Target, an acetyltransferase from Kutzneria: MNNPMIVRTAQPAELAAVGELRVAAYNSDHFLDPFPAYADTLRALGSHGVVLVAVEGTQLLGTITLERWHSGSDLAVGPEEAEIRALAVSPSAQGRGVGRALVRAVVELGVEWGVRRGVRRLVLHSQPTMVTAHRLYEEVGFVRVPKRDYRSETFELLAYALEL

Starting binder, a nanobody (VHH): QVQLVETGGGLVQAGGSLRLSCAASGNTFSIFAMGWYRQAPGKQRELVAAILKDGMTKYADSVQGRFTISRDNAKNAVYLQMNSLTPEDTAVYFCNAEIWDKEEGPVEYHYWGQGTQVTVSS

In silico complex, binder last:
């Protein structure tokens, strides 16, 4: 009766629901309270890469995105880097290892891109308050790269990297 | 290397609205954040609102809910819609661009516009 959880590439028909899942997850943790316009960015993510989803049957449990480097990349600095964006787990699916499965899957995709595209490093920025996500990244070997933080009086984004 | 040009300031009655605009030119590829600061006579310059390339925003508590910052990355422009203005909003408003080298962070560097006067009469 229970379908196994699997992680796979999102299908085009699922992308709208993925966008709404990102917004719902971020709102649930209040990450959007000071940043209402960021919701539109979250809905639209994925045009420069691969959107992964965790599903049980047709039920969407969570998502993570791996973006190729492009001239507009926020953190990635060249084609040897790929950028992780928008890890989100449905509030109703928390505590079931969904986030861990997504992070492991995106690292496996990154390794594949190492072979096929010459990617040597996965990078990400995370808000300081996203402590659960920080733990998941650290579990798979991501390390802080303080040199690449964005820090100003207005914003703070913590940089993490994984060498492949 | 970055030049900022502000427009939209002026005199308005309390309760009114104004929209400030700022356009950046020059080496705009390094701009990560844009925003608005203000300075009233005899006071320190203070943040009003800031916005990142991806739309993440921050507002001063005193303007939250009344002011809206937005950004057009294709035009390298930032806007501030100011509603429900009060005399306490009277100040020179400065456009700001934050330069960030994503390999050399956390170094922060600012470019500033010349400022535009906003005067809110009672």

The site centered on two target loops, one around Ser73 to Val77 and the other from Lys147 to Leu157, with the helical residue Tyr38 and the strand residue His125 also taking part. The binder met it with all three CDR loops and a little framework. Residues are numbered sequentially along each chain, not by an antibody scheme. Nothing was measured: every structure and every effect on binding was a computed prediction.

The first variant was I51L, in CDR2, where the binder's Ile51 only grazed the target's Phe155. Predicted affinity fell sharply relative to the starting design, and no reliable pose emerged. So faint a contact does not explain the loss, though isoleucine's branching near the backbone may have helped shape the loop.

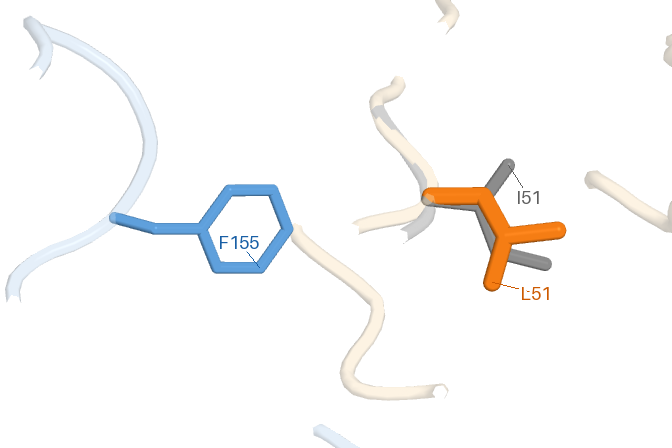
I51L near the target's Phe155, overlaid on the earlier pose, with the old side chain gray, the new one orange and target residues blue. Each close-up shows one of several predicted models, with close polar atoms joined by dashes; the text counts only contacts that most of the models share.

Next came K58P in CDR2 with E103T and P106G in CDR3. Lys58 had rested on the target's Thr154 and Phe155, Glu103 had lain against its Val77, and Pro106 had skimmed its Pro146, Lys147, Asp149 and Arg151. This was likely a far poorer binder than the starting design, and it could not be placed with confidence. Adding a proline restricts a backbone and exchanging one for glycine loosens it, so either loop may have lost its shape.

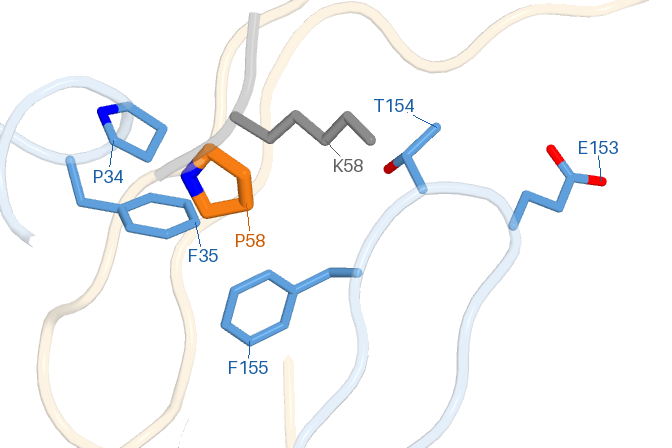
K58P beside the target's Glu153, Thr154 and Phe155.

K53L in CDR2 was paired with K102R in CDR3. Lys53 had brushed the target's Gly72 to Asp74. Lys102 had hydrogen-bonded to the target backbone at Ser73 and Ala76, packed against Leu75 and Val77, and bonded through its own backbone to Arg148. In predicted binding, the advantage went to the starting design, and the variant's pose was uncertain. Leucine removed a positive charge near the target's Asp74, while arginine's broad tip may have fitted poorly where lysine's had sat.

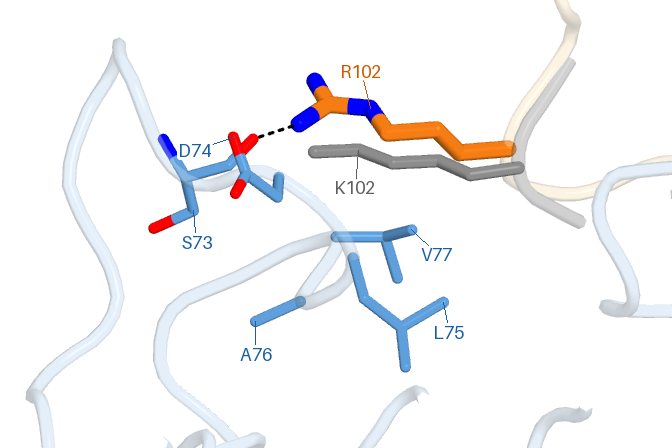
K102R beside the target's Ser73 to Val77.

G55W put a large ring in CDR2, where Gly55 had only lightly met the target's Ala37, Tyr38 and Thr41. Predicted affinity was about the same, and the starting design remained the best. Trp55 lay against the target's Tyr38, and the binder's Trp100 and Lys102 gained packing on Arg148 and Asp74, respectively. However, its Phe32 left the target's Leu157 and its Met56 left Gln127, so gains and losses may have canceled.

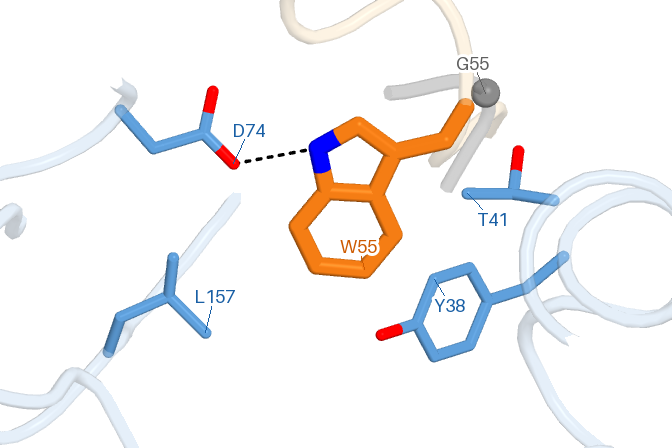
G55W with the target's Tyr38, Thr41, Asp74 and Leu157.

G105W made the same exchange in CDR3, where Gly105 had shared a backbone hydrogen bond with the target's Lys147. Modelled affinity dropped steeply against the starting design, with no dependable pose. Glycine permits close approaches and unusual backbone angles, and tryptophan may have allowed neither.

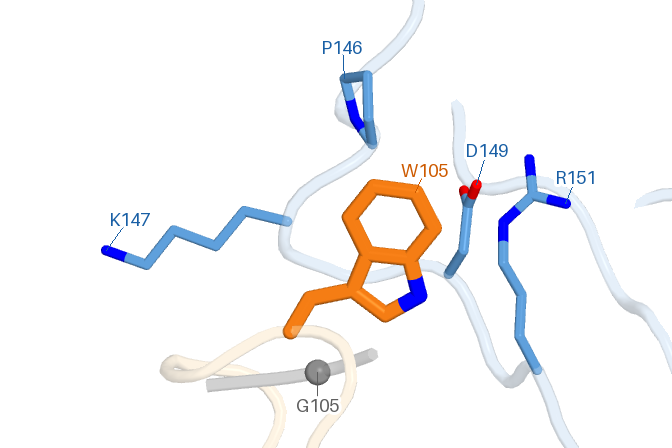
G105W overlaid on the earlier pose, near the target's Pro146, Lys147, Asp149 and Arg151.

D101R, E103Y and E108K together replaced acidic residues in CDR3. Asp101 had no steady partner, Glu103 had touched the target's Val77, and Glu108 its Ser152. The result was likely a much weaker binder than the starting design, and its position was unresolved. A far more positive loop may have been unwelcome near the target's Lys147, Arg148 and Arg151, although no single substitution could be blamed.

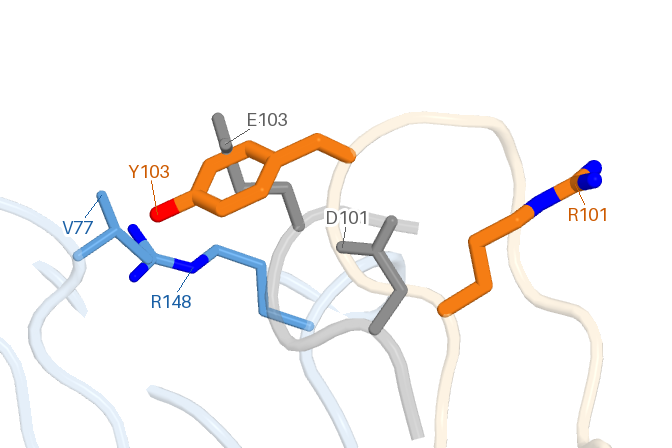
E103Y and D101R overlaid on the earlier pose, with the target's Val77 and Arg148.

W100H changed a CDR3 residue that had packed against the target's Leu75, His125, Asp149 and Tyr150 and hydrogen-bonded to the Asp149 backbone. The computed comparison strongly favored the starting design, and no convincing complex formed. Histidine can still donate a hydrogen bond, but its smaller, more polar ring probably could not cover the same surface.

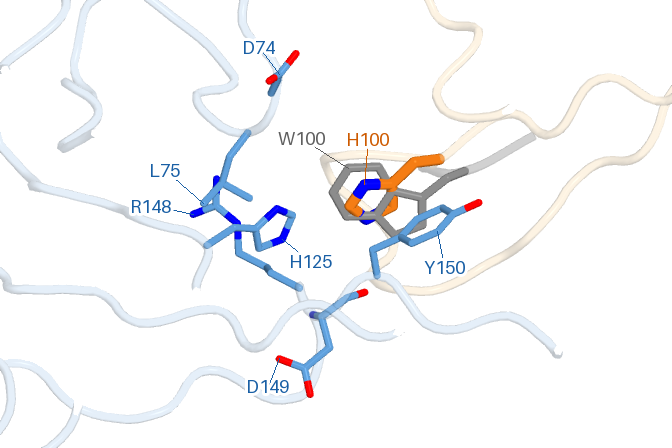
W100H among the target's Leu75, His125, Asp149 and Tyr150.

E98A was combined with E103Y, both in CDR3. Glu98 had hydrogen-bonded to the target's Tyr150, and Glu103 had rested on its Val77. Predicted affinity was greatly diminished versus the starting design, with no trustworthy pose. Alanine cannot make that side-chain bond, but E103Y had also appeared in an earlier steep loss, so either could have been responsible.

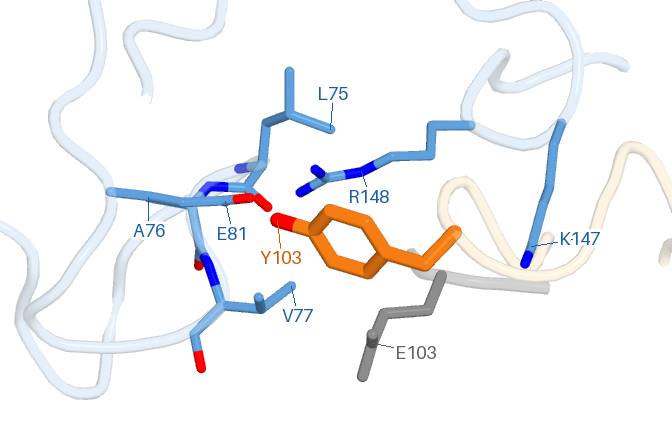
E103Y overlaid on the earlier pose, near the target's Val77, Lys147 and Arg148.

K53L and K102R returned, joined by F32Q in CDR1. Phe32 had packed against the target's Asp74, Tyr150 and Leu157, while the lysines had met its Gly72 to Val77 loop. Expected affinity decreased greatly from the starting design, again without a settled pose. The loss exceeded that of the pair alone, suggesting that polar glutamine was a poor stand-in for the aromatic ring.

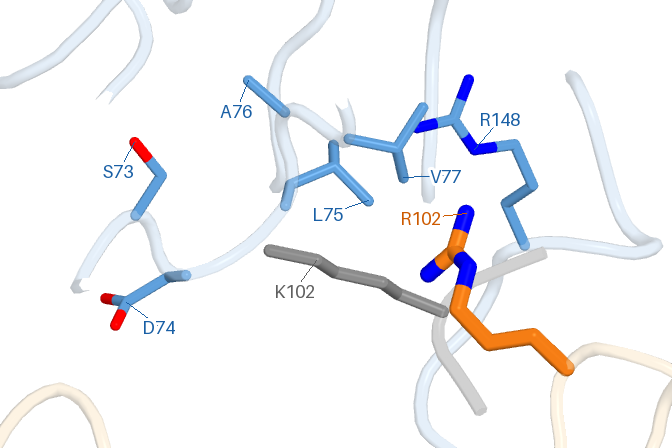
K102R overlaid on the earlier pose, beside the target's Ser73 to Val77 and Arg148.

F32L came with L52F and T57A in CDR2. Besides the Phe32 contacts just described, Leu52 had leaned on the target's Phe155, and Thr57 had skirted its Pro34 to Pro36 and Phe155. This variant was likely a far poorer binder than the starting design and could not be positioned reliably. Positions 32 and 52 both stayed hydrophobic, so their shapes may have mattered, though T57A clouded that inference.

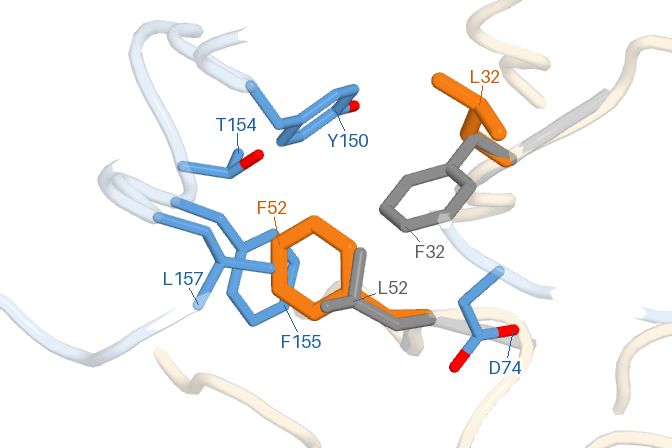
F32L and L52F overlaid on the earlier pose, with the target's Asp74, Tyr150, Phe155 and Leu157.

K53N and G105K altered the lysine that brushed the target's Gly72 to Asp74 and the glycine bonded to its Lys147 backbone. The starting design held a large advantage in predicted binding, and the variant had no clear pose. As with tryptophan, a long side chain at 105 may have disturbed the backbone contact. Losing the charge at 53 may also have contributed.

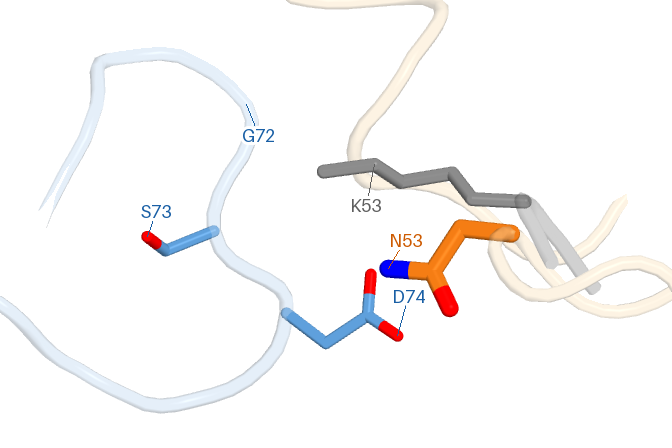
K53N overlaid on the earlier pose, near the target's Gly72, Ser73 and Asp74.

A33V enlarged a CDR1 residue that had scarcely reached the target's Tyr150. Predicted affinity improved over the starting design, and this became the best design so far. Val33 packed against the target's Tyr150 and Phe155, probably filling spare room beside the rings, and the pose shifted. The binder's Lys53 formed a salt bridge with Asp74, its Lys58 bonded to the Glu153 backbone, and its Glu98 met Thr154. The binder's Asp54 moved away from the like-charged Asp74, plausibly easing repulsion, though it also left Tyr38, and Trp100 lost its bond to the target's Asp149.

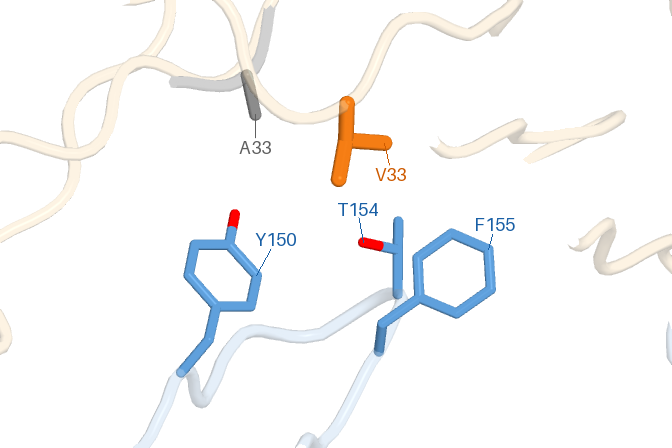
A33V with the target's Tyr150, Thr154 and Phe155.

With Val33 carried forward, M56I changed a CDR2 methionine that now lay against the target's Tyr26, Gln127 and Phe155. Modelled affinity decreased relative to the best design so far. Ile56 kept only the packing on Gln127, probably because the shorter, branched chain could not reach the aromatic rings in this pose.

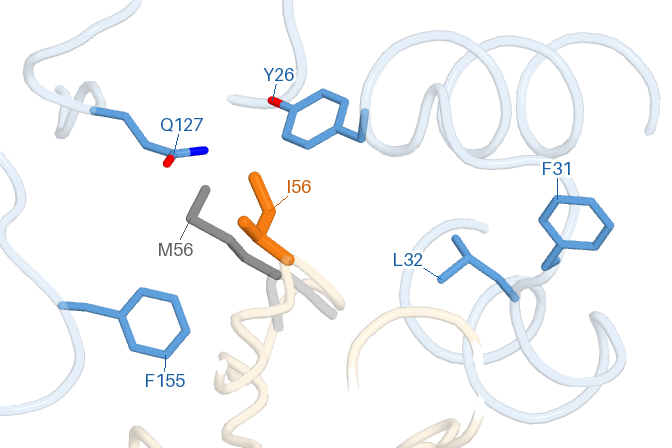
M56I near the target's Tyr26, Gln127 and Phe155.

M56I was then tried with E108P, which replaced the CDR3 glutamate resting on the target's Ser152. The pair likely made a better binder than the best design so far, and both were kept. Ile56 hardly touched the target's Gln127 and Phe155, but Pro108 packed on its Tyr150 and Ser152. The binder's Pro106 also settled against Asp149 and Arg151, making a backbone hydrogen bond with the latter. Since M56I alone had lost ground, the gain pointed to E108P, which may have stiffened CDR3 in a shape suited to the target loop.

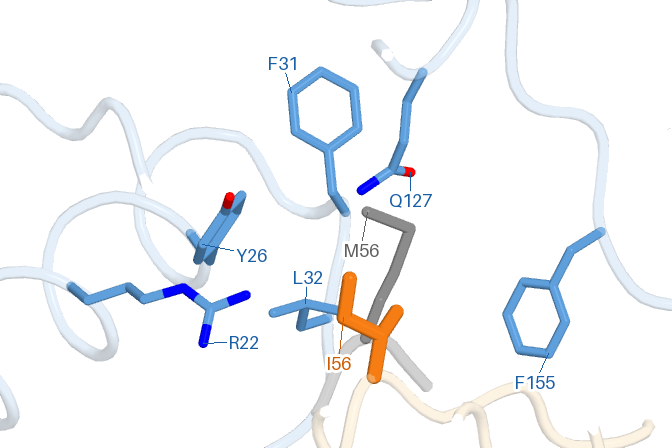
M56I with the target's Arg22, Tyr26, Gln127 and Phe155.

V33L and I56K followed. Val33 had been packing on the target's Tyr150, Thr154 and Phe155, while Ile56 had only grazed its Gln127 and Phe155. Predicted binding favored the best design so far. Lys56 hydrogen-bonded to the target's Tyr38 and packed on it and Phe155, but Leu33 retained only Phe155. The binder's Ala50 lost Phe155, and its Lys58 and Glu98 lost their bonds to Glu153 and Thr154. Longer leucine may have pried this patch apart, although the substitutions were not tested separately.

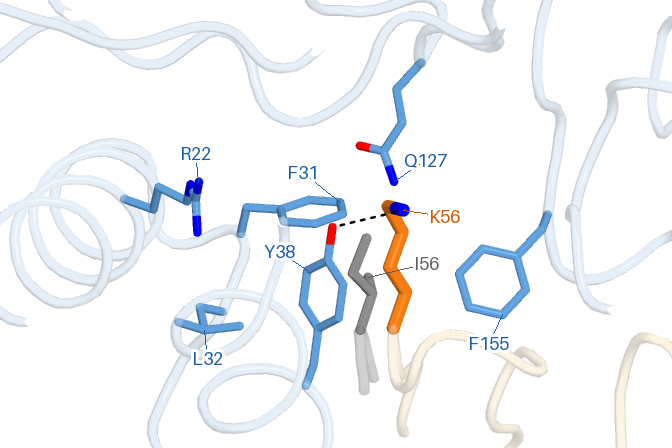
I56K near the target's Tyr38, Gln127 and Phe155.

V33T was paired with V107T, exchanging both the valine against the target's Tyr150, Thr154 and Phe155 and a CDR3 valine that just reached its Arg151. Predicted affinity was much diminished versus the best design so far, and no reliable pose was found. Threonine has nearly valine's shape, but at 33 it probably placed a hydroxyl where the aromatic rings favored a methyl group.

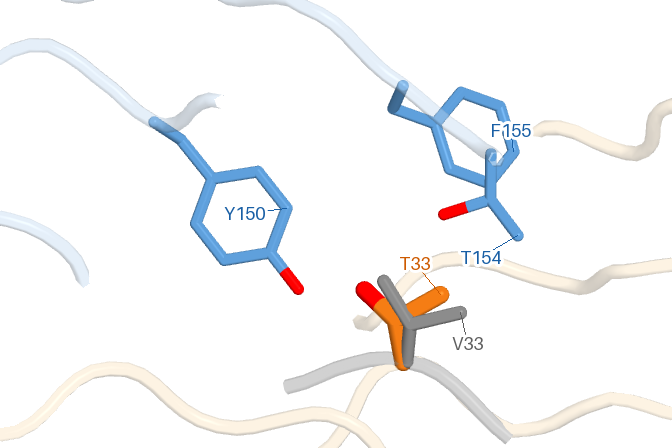
V33T overlaid on the earlier pose, with the target's Tyr150, Thr154 and Phe155.

V107T appeared again, with F29I in CDR1 and I99V in CDR3. Neither Phe29 nor Ile99 had held a steady target contact, and Val107 had only skimmed the target's Arg151. Predicted affinity increased over the best design so far, and all three were kept. Ile29 packed on the target's Ser71 and Gly72, while Val99 stayed out of contact and Thr107 still only brushed Arg151. Elsewhere, the binder's Ile56 met the target's His30, its Thr57 bonded to the Phe31 backbone, and its framework Gln64 packed on Phe31. The added contacts plausibly helped, but no substitution could be credited alone. That Thr107 was tolerated here made V33T the likelier cause of the preceding loss.

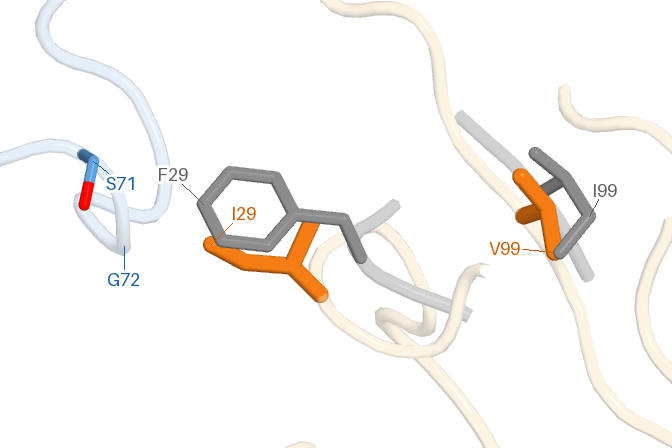
F29I and I99V with the target's Ser71 and Gly72.

That variant was the best overall, carrying F29I, A33V, M56I, I99V, V107T and E108P. It had a confidently modelled interface and was predicted to bind far better than the starting design.

Final binder: QVQLVETGGGLVQAGGSLRLSCAASGNTISIFVMGWYRQAPGKQRELVAAILKDGITKYADSVQGRFTISRDNAKNAVYLQMNSLTPEDTAVYFCNAEVWDKEEGPTPYHYWGQGTQVTVSS

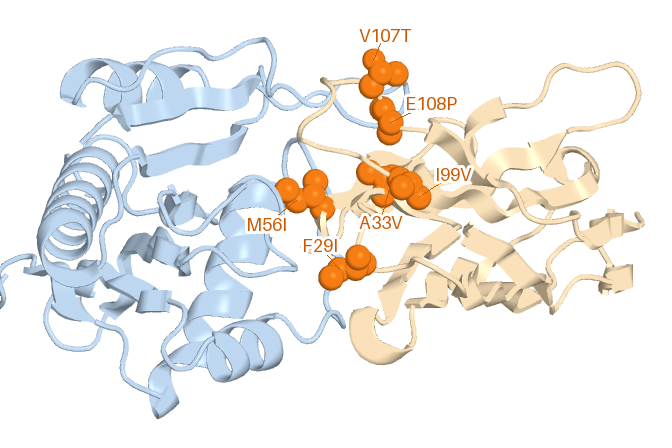
The whole final complex, with the target pale blue, the binder pale orange and side chains that differ from the start as orange spheres.

The predictions favored a binder that fitted closely around the target's Tyr150, Thr154 and Phe155. At binder position 33, that meant a small, branched hydrophobic side chain, with valine preferred to alanine and apparently to leucine or threonine. Around it, the binder's Phe32, Leu47, Ala50 and Leu52 supplied nonpolar packing, and position 100 called for tryptophan's large ring against the target's His125 and Tyr150. Proline at 108 suited the target's Tyr150 and Ser152, with the binder's Pro106 against Arg151.

The favored design also matched polar partners. Its Lys53 paired with the target's Asp74 and its Asp54 with Arg22, its Lys58 and Lys102 bonded to target backbone, and its Glu98 bonded to Tyr150, Ser152 and Thr154. Its Ile29, Ile56 and Thr57 extended the contact toward the target's Ser71 and His30 to Leu32, although methionine had beaten isoleucine at 56 in the only direct comparison.

The predictions argued against leucine at binder position 51, a smaller ring at 100 and bulk at 105, whereas bulk at 55 was tolerated. Less certainly, because these changes came in groups, they discouraged replacing the binder's Phe32, Lys53, Glu98, Lys102 or Glu103, or making CDR3 strongly positive.